The target is a YbaK/prolyl-tRNA synthetase associated region from an unclassified Ruminococcus: MAELYRLLKMLGISYEETEHEAVYTIEQAQRIKRMTDGTGCKNLFLTDRKGGYILAVLQEDKRADLKALASLYGVKKLSFASDEQLSEVLGLTRGSVTPMGLINDKDHAVKLAIDGELRGRKLLFHPNVNTRTISITADDLIKYIEYFGNEYKYF

The starting design is a 94-residue minibinder: GNSSSSEGLLYVERDEKGRVTLVLDGESRTFKSPRELLNKLIKFFEKYERKYAKELKELLGDDEEDIFDELRNFFFNAASNEKFRKLIKEFIKQ

Backbone model:
């Protein structure tokens, strides 16, 4: 996506990019991960079912704890957003959840919960396509989020 | 992006009738409800890997929506485990 790359350059965000095959199986995904330098992330798009959304970015080996995330935001319960909600809010499809999709968050209302273990690391994301992986630092991810003005916190 | 790797390739989804489809690497199996999927998973893992059966039994409850949410989280957290994925491939083939 030319818009995303233009924005990353405008913000002074250095990125490294790997082009690869489209990923359809877990074996393909593991092979591509071994080819790239950086920390893999788990990205969860969650809803409070009252119109609020949280995008959680975790270190890939960490177990997601939706109850802990709900407590962090003072909500009773968090659920995974539907595929329809993911598409409407972030312009993404299942399997492609990434904070790079914030470029499509029109209201800048999505809140980001970022795993504190990611500090100081180079993080791997898709640039909204299934054939490329980019790496950017955690600090530069914060620059990206701050540009849009979305609320974020480390946890 | 597939920077989240296995989590996009192993998942459960629902249709408007409440049926649940478990998908791994493009292969799938459909169940009448989240409860049916959960019960069949428990029975399967009691035979093949008791630690998962114990974890799955903790997800039992009265509310089908809660069961579905818990199953989504369970698969999300287990998706990176190679041994688990091999067992799920066998489960789907039944």
């Amino acid at each position: 996506m030319a818009e995303l790359y233009r924005l990353l350059k405008m913000l002074g965000i250095s990125y490294e990019e790997t082009e690869h095959e489209a990923v359809y199986t877990i074996e393909q995904a593991q092979r591509i991960k071994r080819m790239t330098d950086g920390t893999g992330c788990k990205n969860l798009f969650l809803t409070d079912r009252k119109g609020g959304y949280i995008l959680a970015v975790l270190q890939e080996d960490k177990r997601a704890d939706l109850k802990a995330l709900a407590s962090l935001y003072g909500v009773k319960k968090l659920s995974f957003a539907s595929d329809e909600q993911l598409s409407e809010v972030l312009g993404l499809t299942r399997g492609s959840v990434t904070p790079m999709g914030l470029i499509n968050d029109k209201d800048h209302a999505v809140k980001l919960a970022i795993d504190g273990e990611l500090r100081g690391r180079k993080l791997l994301f898709h640039p909204n396509v299934n054939t490329r992986t980019i790496s950017i630092t955690a600090d530069d991810l914060i620059k990206y989020i701050e540009y849009f003005g979305n609320e974020y916190k480390y946890f | 992006g597939n920077s989240s790797s296995s989590e996009g390739l192993l998942y459960v989804e629902r249709d408007e009738k409440g049926r649940v489809t478990l998908v791994l690497d493009g292969e799938s199996r459909t169940f009448k409800s989240p409860r049916e999927l959960l019960n069949k998973l428990i029975k399967f893992f009691e035979k093949y890997e008791r630690k998962y059966a114990k974890e799955l039994k903790e997800l039992l409850g009265d509310d089908e929506e809660d069961i579905f949410d818990e199953l989504r989280n369970f698969f999300f957290n287990a998706a990176s485990n190679e041994k688990f994925r091999k067992l799920i491939k066998e489960f789907i083939k039944q």

On the target, the site includes an edge running from Val23 to Ile26, a largely nonpolar patch of Leu44, Ala64, Leu66 and Phe80, and the positive side chains of Arg49, Arg63, Lys77 and Arg94. The binder lays its third helix over the patch and its N-terminal loop along the edge, reaching toward target His126. Every structure and binding effect here is computed rather than measured. Each candidate is made from, and compared with, the best design so far, called the template.

Are E7K, F76Y and R85L together predicted to give stronger binding than the starting design?

Result: No, predicted binding weakens. In the binder's third helix, Phe76 rests against target Lys42, Leu44, Ala64 and Phe80. Tyrosine adds a hydrogen bond to the backbone of target Asn43 but loses Ala64, and the pose shifts. Binder position 7 has no steady contact either way, and position 85 keeps touching target Ile26. The hydroxyl may fit the patch poorly, though no substitution is tested alone.

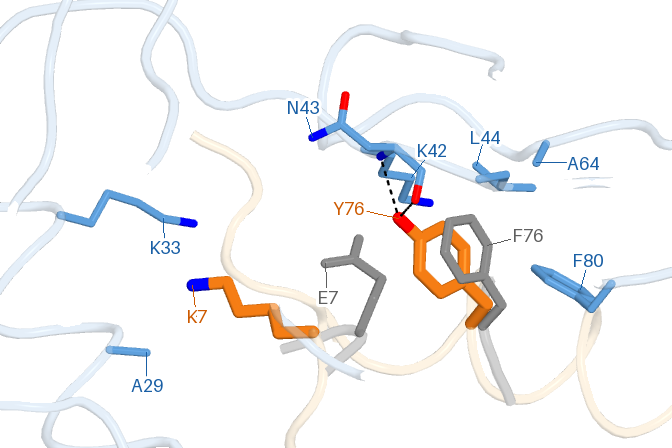
F76Y and E7K with target residues including Lys42, Asn43, Leu44 and Phe80, with old side chains gray, new ones orange and the target's residues blue. Throughout, dashed lines are the polar contacts of just the one model drawn; a bond that most other predictions lack is treated as absent in the text.

Is the variant with S5Q, D69E and N73F predicted to bind the target more tightly than the template?

Result: No, predicted binding is essentially unchanged. The binder's longer Gln5 hydrogen-bonds to target His126 and Asn130, and its Phe73 settles against target Ala64, Leu66 and Phe80, which asparagine only grazed. However, binder Glu69 keeps the salt bridge to target Arg49 while losing Lys77 and Ser79. Gains and losses may cancel.

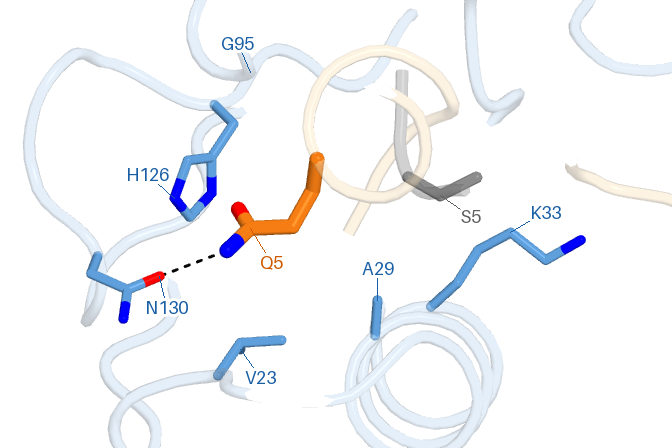
S5Q with target Val23, Gly95, His126 and Asn130.

Does S6I leave predicted binding intact?

Result: Yes, and the prediction improves, so this candidate becomes the template. In the binder's N-terminal loop, Ser6 skims target Ile26, whereas isoleucine skims Ala29. Binder Ser4 also gains a hydrogen bond to the backbone of target Asn43. Such light contacts explain little, though a branched side chain might steady the loop.

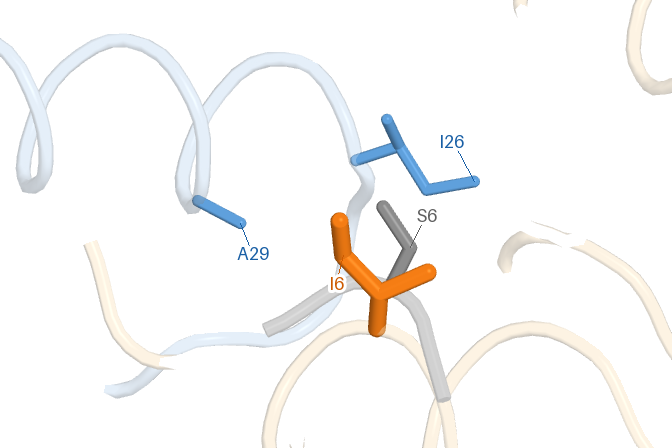
S6I with target Ile26 and Ala29.

True or false: the variant with E7L, L9E and E13D is predicted to bind less tightly than the template.

Result: True, and the predicted loss is large. Binder Leu9 lies along target Val23 to Ile26, but glutamate holds only Tyr24, and the pose shifts. Binder Leu7 merely brushes the target, while Asp13 preserves the salt bridge to target Arg94. Placing a charge against the nonpolar edge is a plausible cause, although the substitutions arrive together.

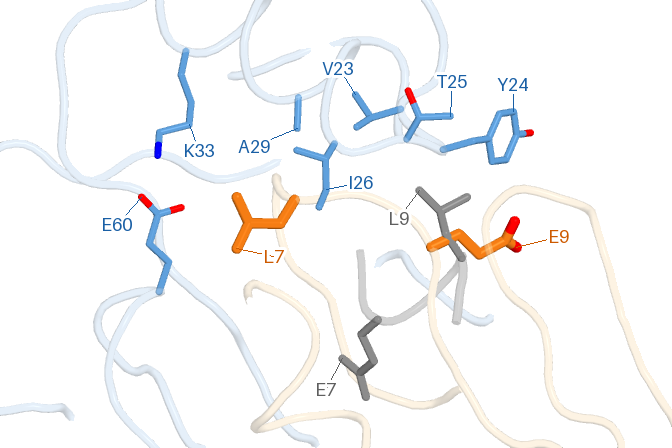
L9E and E7L with target residues including Val23, Tyr24, Thr25 and Ile26.

Do G1L and R72F bring about stronger predicted binding than the template's?

Result: No, binding is predicted to weaken. At the binder's tip, leucine reaches target Ile32 and His126, where glycine made only fleeting contacts. In the third helix, Phe72 still leans on target Phe80 but cannot make arginine's hydrogen bonds to the backbone of Phe80 and Ala81. Either change could be responsible.

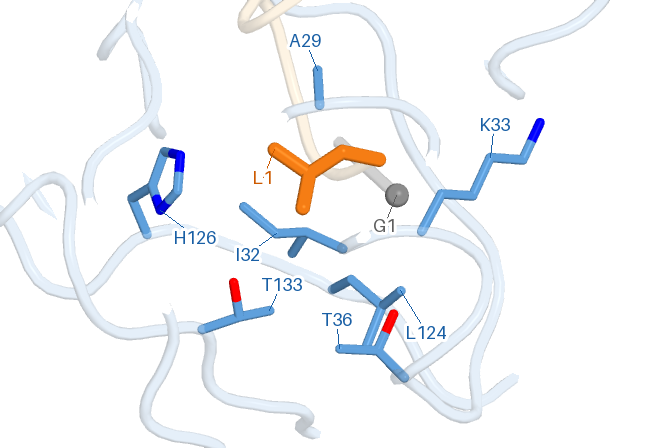
G1L with target residues including Ile32 and His126.

Should we expect the variant with D69W and N77M to bind more tightly than the template?

Result: No; predicted binding is far weaker. Binder Trp69 spreads over target Thr47, Arg49, Ser79 and Ala81, giving up aspartate's salt bridge to Arg49 and hydrogen bond to Ser79. Binder Met77 reaches the nonpolar patch but loses asparagine's hydrogen bond to the backbone of target Ala64. Added packing seems a poor exchange for these polar links.

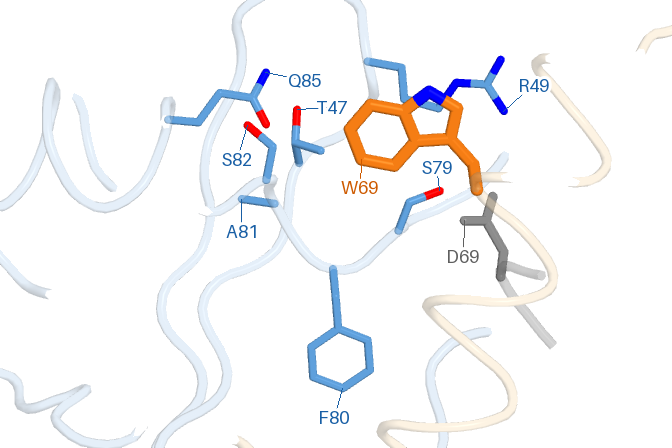
D69W with target Thr47, Arg49, Ser79 and Ala81.

Is E13Q predicted to leave binding intact?

Result: Yes, the prediction is essentially untouched. On the binder's first strand, Glu13 forms a salt bridge with target Arg94 but also sits near the negative Asp83. Neutral glutamine hydrogen-bonds to Arg94 and removes the like-charge pairing, so lost attraction and lost repulsion may balance.

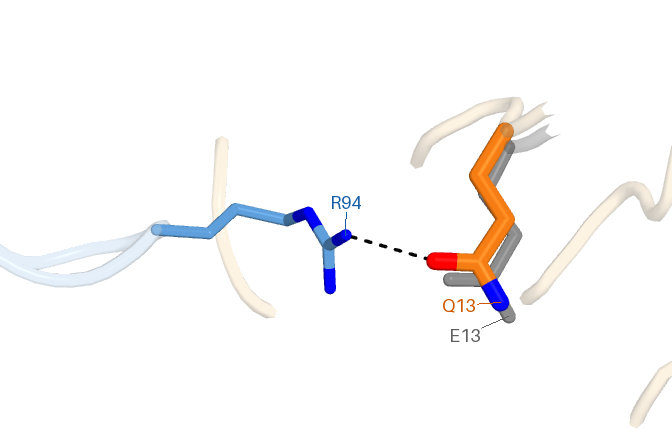
E13Q with target Arg94.

True or false: the variant with E13K and D66A is expected to bind less tightly than the template.

Result: True, it is predicted to bind far less tightly. Binder Lys13 loses the salt bridge to target Arg94 and finds no steady partner. In the third helix, Ala66 cannot replace aspartate's salt bridge to target Lys77. Since glutamine was tolerated at 13, suspicion falls on the missing Asp66 or on the new positive charge, and this candidate cannot separate them.

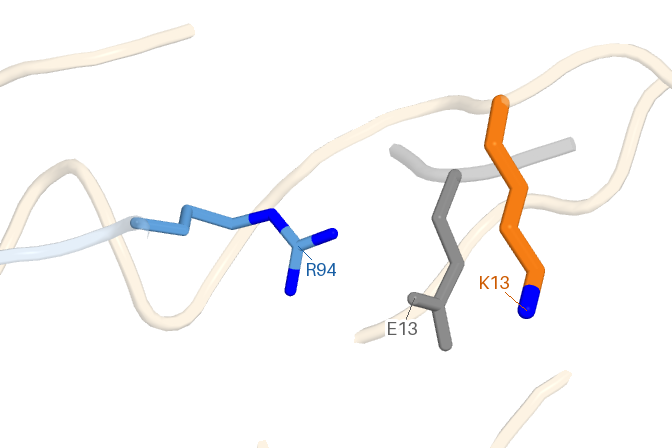
E13K with target Arg94.

Does L9E alone strengthen predicted binding relative to the template?

Result: No, predicted binding weakens. Binder Glu9 again keeps only target Tyr24, letting go of Val23, Thr25 and Ile26. Binder Asp25 also loses its contact with target Thr25 and its hydrogen bond to the Ile26 backbone. With the substitution isolated, we can infer that this edge prefers a nonpolar partner.

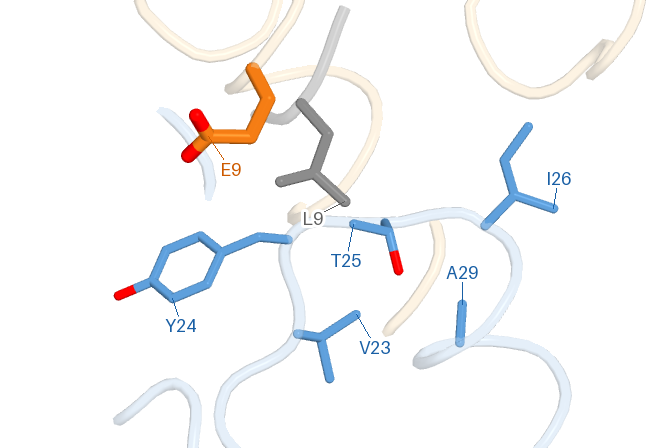
L9E with target Val23, Tyr24, Thr25 and Ile26.

Is the E55Y variant predicted to hold the target more tightly than the template does?

Result: No; the computed binding is weaker. Glu55, in the binder's second helix, forms a salt bridge with target Arg63, which tyrosine hardly reaches. An aromatic ring can stack against arginine, but here the opposite charge appears more useful.

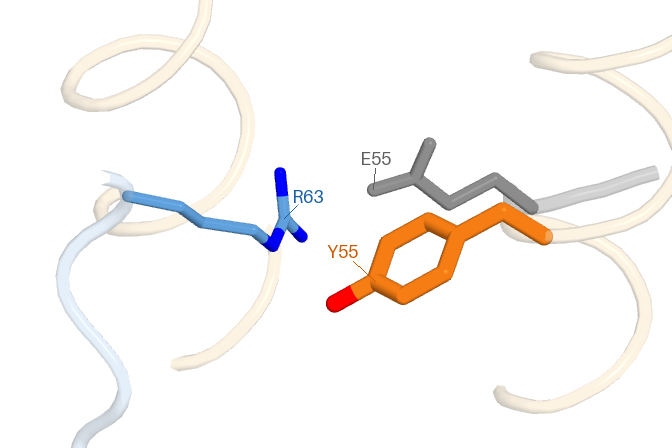
E55Y with target Arg63.

Does predicted binding survive E13A?

Result: Yes, it is predicted to stay about the same. Binder Ala13 is too short to do more than graze target Arg94, and the salt bridge from binder Glu65 to target Arg49 also disappears. The bridge from position 13 therefore seems to be worth little overall, perhaps because target Asp83 is so close.

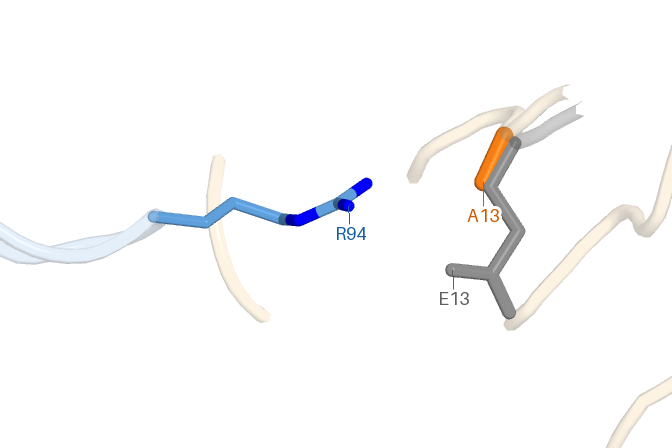
E13A with target Arg94.

True or false: the variant with N2D, L9E and E55T is predicted to bind less tightly than the template.

Result: True, predicted binding falls steeply. Binder Asp2 hydrogen-bonds to target His126, which asparagine simply rested against. But binder Glu9 again retains only target Tyr24, and Thr55 loses the salt bridge to target Arg63. Changes at 9 and 55 have each been costly alone, so their penalties probably accumulate.

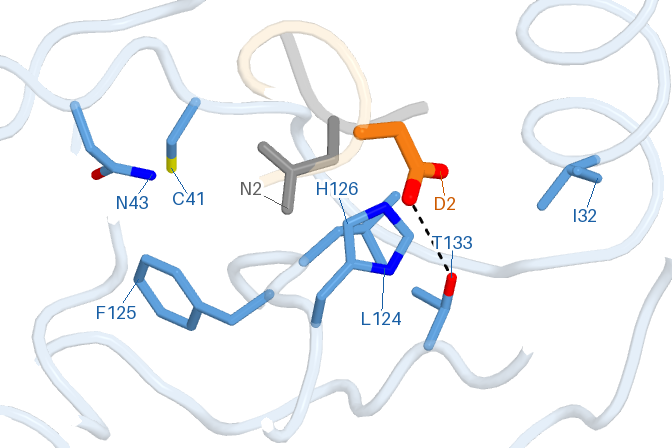
N2D with target residues including Asn43 and His126.

Are I6W and L24I predicted to bring stronger binding than the template's?

Result: No, predicted binding weakens. Binder Trp6 presses against target Ile26 and Ala29, and Ile24, on the second strand, also makes firmer contact with Ile26. The contacts do not explain the loss. Crowding or strain in the binder is possible, and more contact need not mean a better fit.

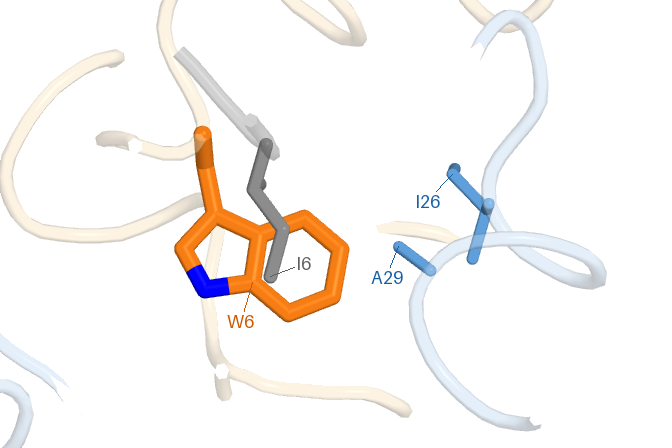
I6W with target Ile26 and Ala29.

Do we expect the L9F variant to bind more tightly than the template?

Result: No, binding is essentially unchanged in the prediction. Binder Phe9 covers the same stretch as leucine, target Val23 to Ile26, while hydrogen bonds rearrange nearer the binder's N-terminus. Set beside glutamate, this suggests that nonpolar character matters more here than exact shape.

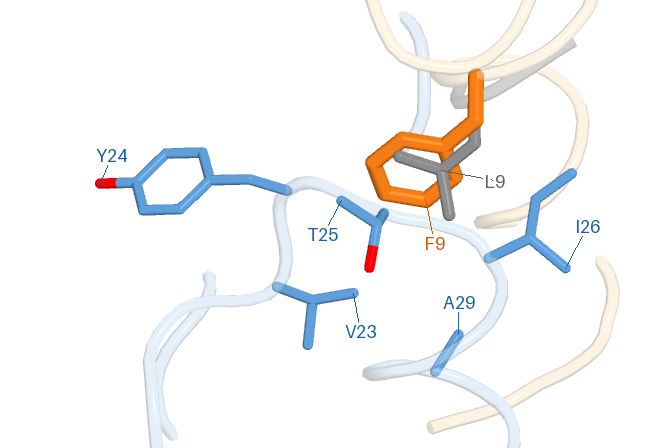
L9F with target Val23, Tyr24, Thr25 and Ile26.

Do Y11F, E13K and N73L leave predicted binding intact?

Result: Yes, and they improve the prediction, so all three join S6I in the template. Binder Phe11 stays against target Arg94 without tyrosine's hydrogen bond, and Lys13 gives up its salt bridge to that arginine. Binder Leu73 meets target Leu66 and Phe80 as asparagine did, but with a nonpolar surface that may suit them better. No single substitution can take the credit. Still, lysine can evidently be accommodated at 13, which points toward D66A as the source of the earlier large loss.

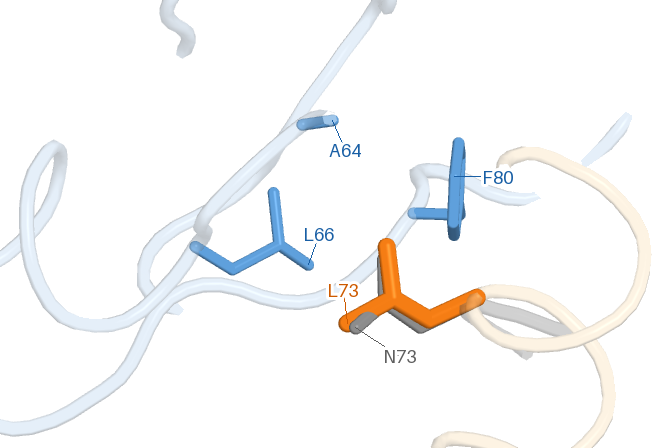
N73L with target Ala64, Leu66 and Phe80.

True or false: the G1Q variant is predicted to bind less tightly than the new template.

Result: False; predicted binding is roughly equal. Binder Gln1 lies against target Ile32, replacing glycine's glancing contacts. A chain end is often mobile, which may be why this contact adds so little.

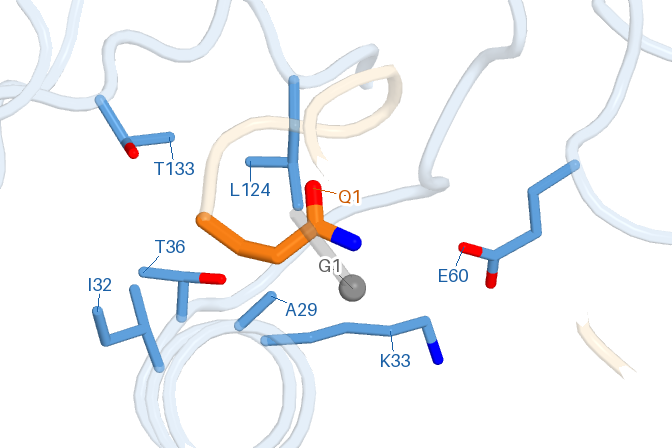
G1Q with target residues including Ile32, with the old binder laid onto the new pose.

Does N77H bring about stronger predicted binding than the template's?

Result: No, binding is predicted to weaken. In the binder's third helix, Asn77 touches target Arg63 and Ala64 and hydrogen-bonds to the Ala64 backbone, whereas histidine retains only Arg63. Binder Phe76 also loses target Ala64 and Phe80, and binder Asp69 loses its bridge to target Arg49. The small amide probably helps seat the whole helix.

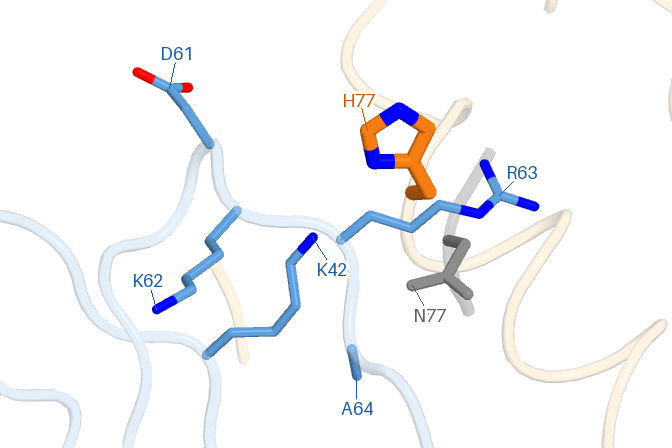
N77H with target residues including Arg63 and Ala64.

Is the variant with S4K and R72Q predicted to bind the target more tightly than the template?

Result: Yes, it is predicted to bind more tightly, and both substitutions are kept. Binder Lys4 gives up serine's hydrogen bonds to target Asn43 and Val97 and only brushes the region around Gly95. The pose shifts, with binder Ser3 now meeting target Asn130 and binder Ser5 pairing its backbone with that of target Gly95. Binder Gln72 rests on target Phe80, as arginine does in the template. A better-seated loop, or less positive charge near the target's basic residues, could explain the gain, but neither is isolated.

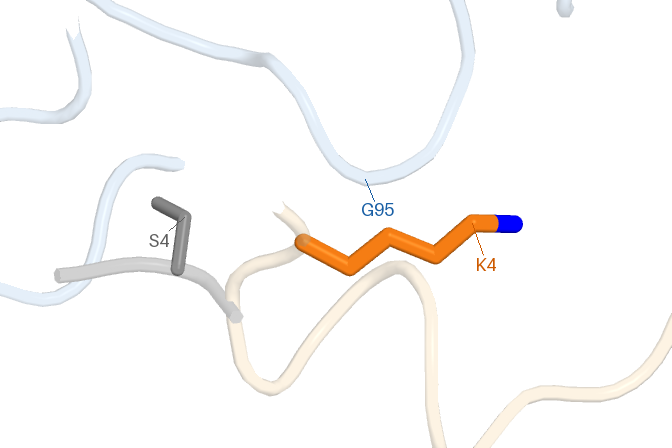
S4K with target Gly95, with the old binder laid onto the new pose.

This last candidate is the best overall, with a confidently modelled interface and far better predicted binding than the start. It carries S4K, S6I, Y11F, E13K, R72Q and N73L: GNSKSIEGLLFVKRDEKGRVTLVLDGESRTFKSPRELLNKLIKFFEKYERKYAKELKELLGDDEEDIFDELQLFFFNAASNEKFRKLIKEFIKQ

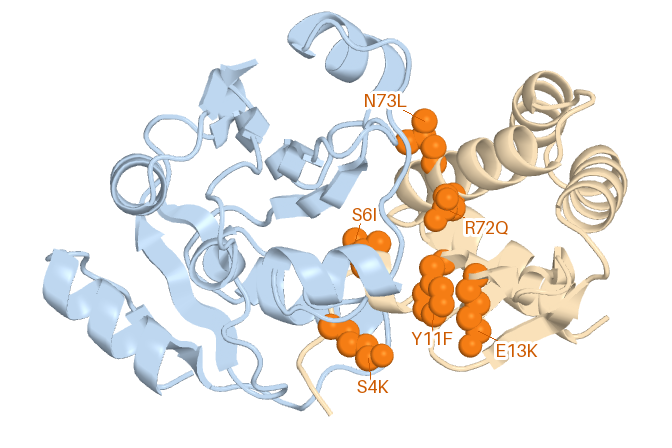
The whole final complex, with the target pale blue, the binder pale orange and side chains that differ from the start as orange spheres.

So what does this target want? The predictions favor a helix that covers its nonpolar patch with Phe76 and Leu73, while binder Asn77 hydrogen-bonds to the target's Ala64 backbone. Around the patch they favor acidic binder residues: Glu55 facing target Arg63, Asp66 facing Lys77, and Asp69 facing Arg49 and Lys77. The evidence is most direct for Glu55 and Asn77, since positions 66, 69, 73 and 76 change only alongside others. Along the target's Val23 to Ile26 edge, they favor leucine or phenylalanine at binder position 9 and isoleucine over serine at 6. Binder position 13 is tolerant, and glutamine at 1 makes little difference.

The predictions argue against putting a negative charge at binder position 9, removing the acids at 55, 66 or 69, replacing Asn77, and adding bulk merely to touch more of the target.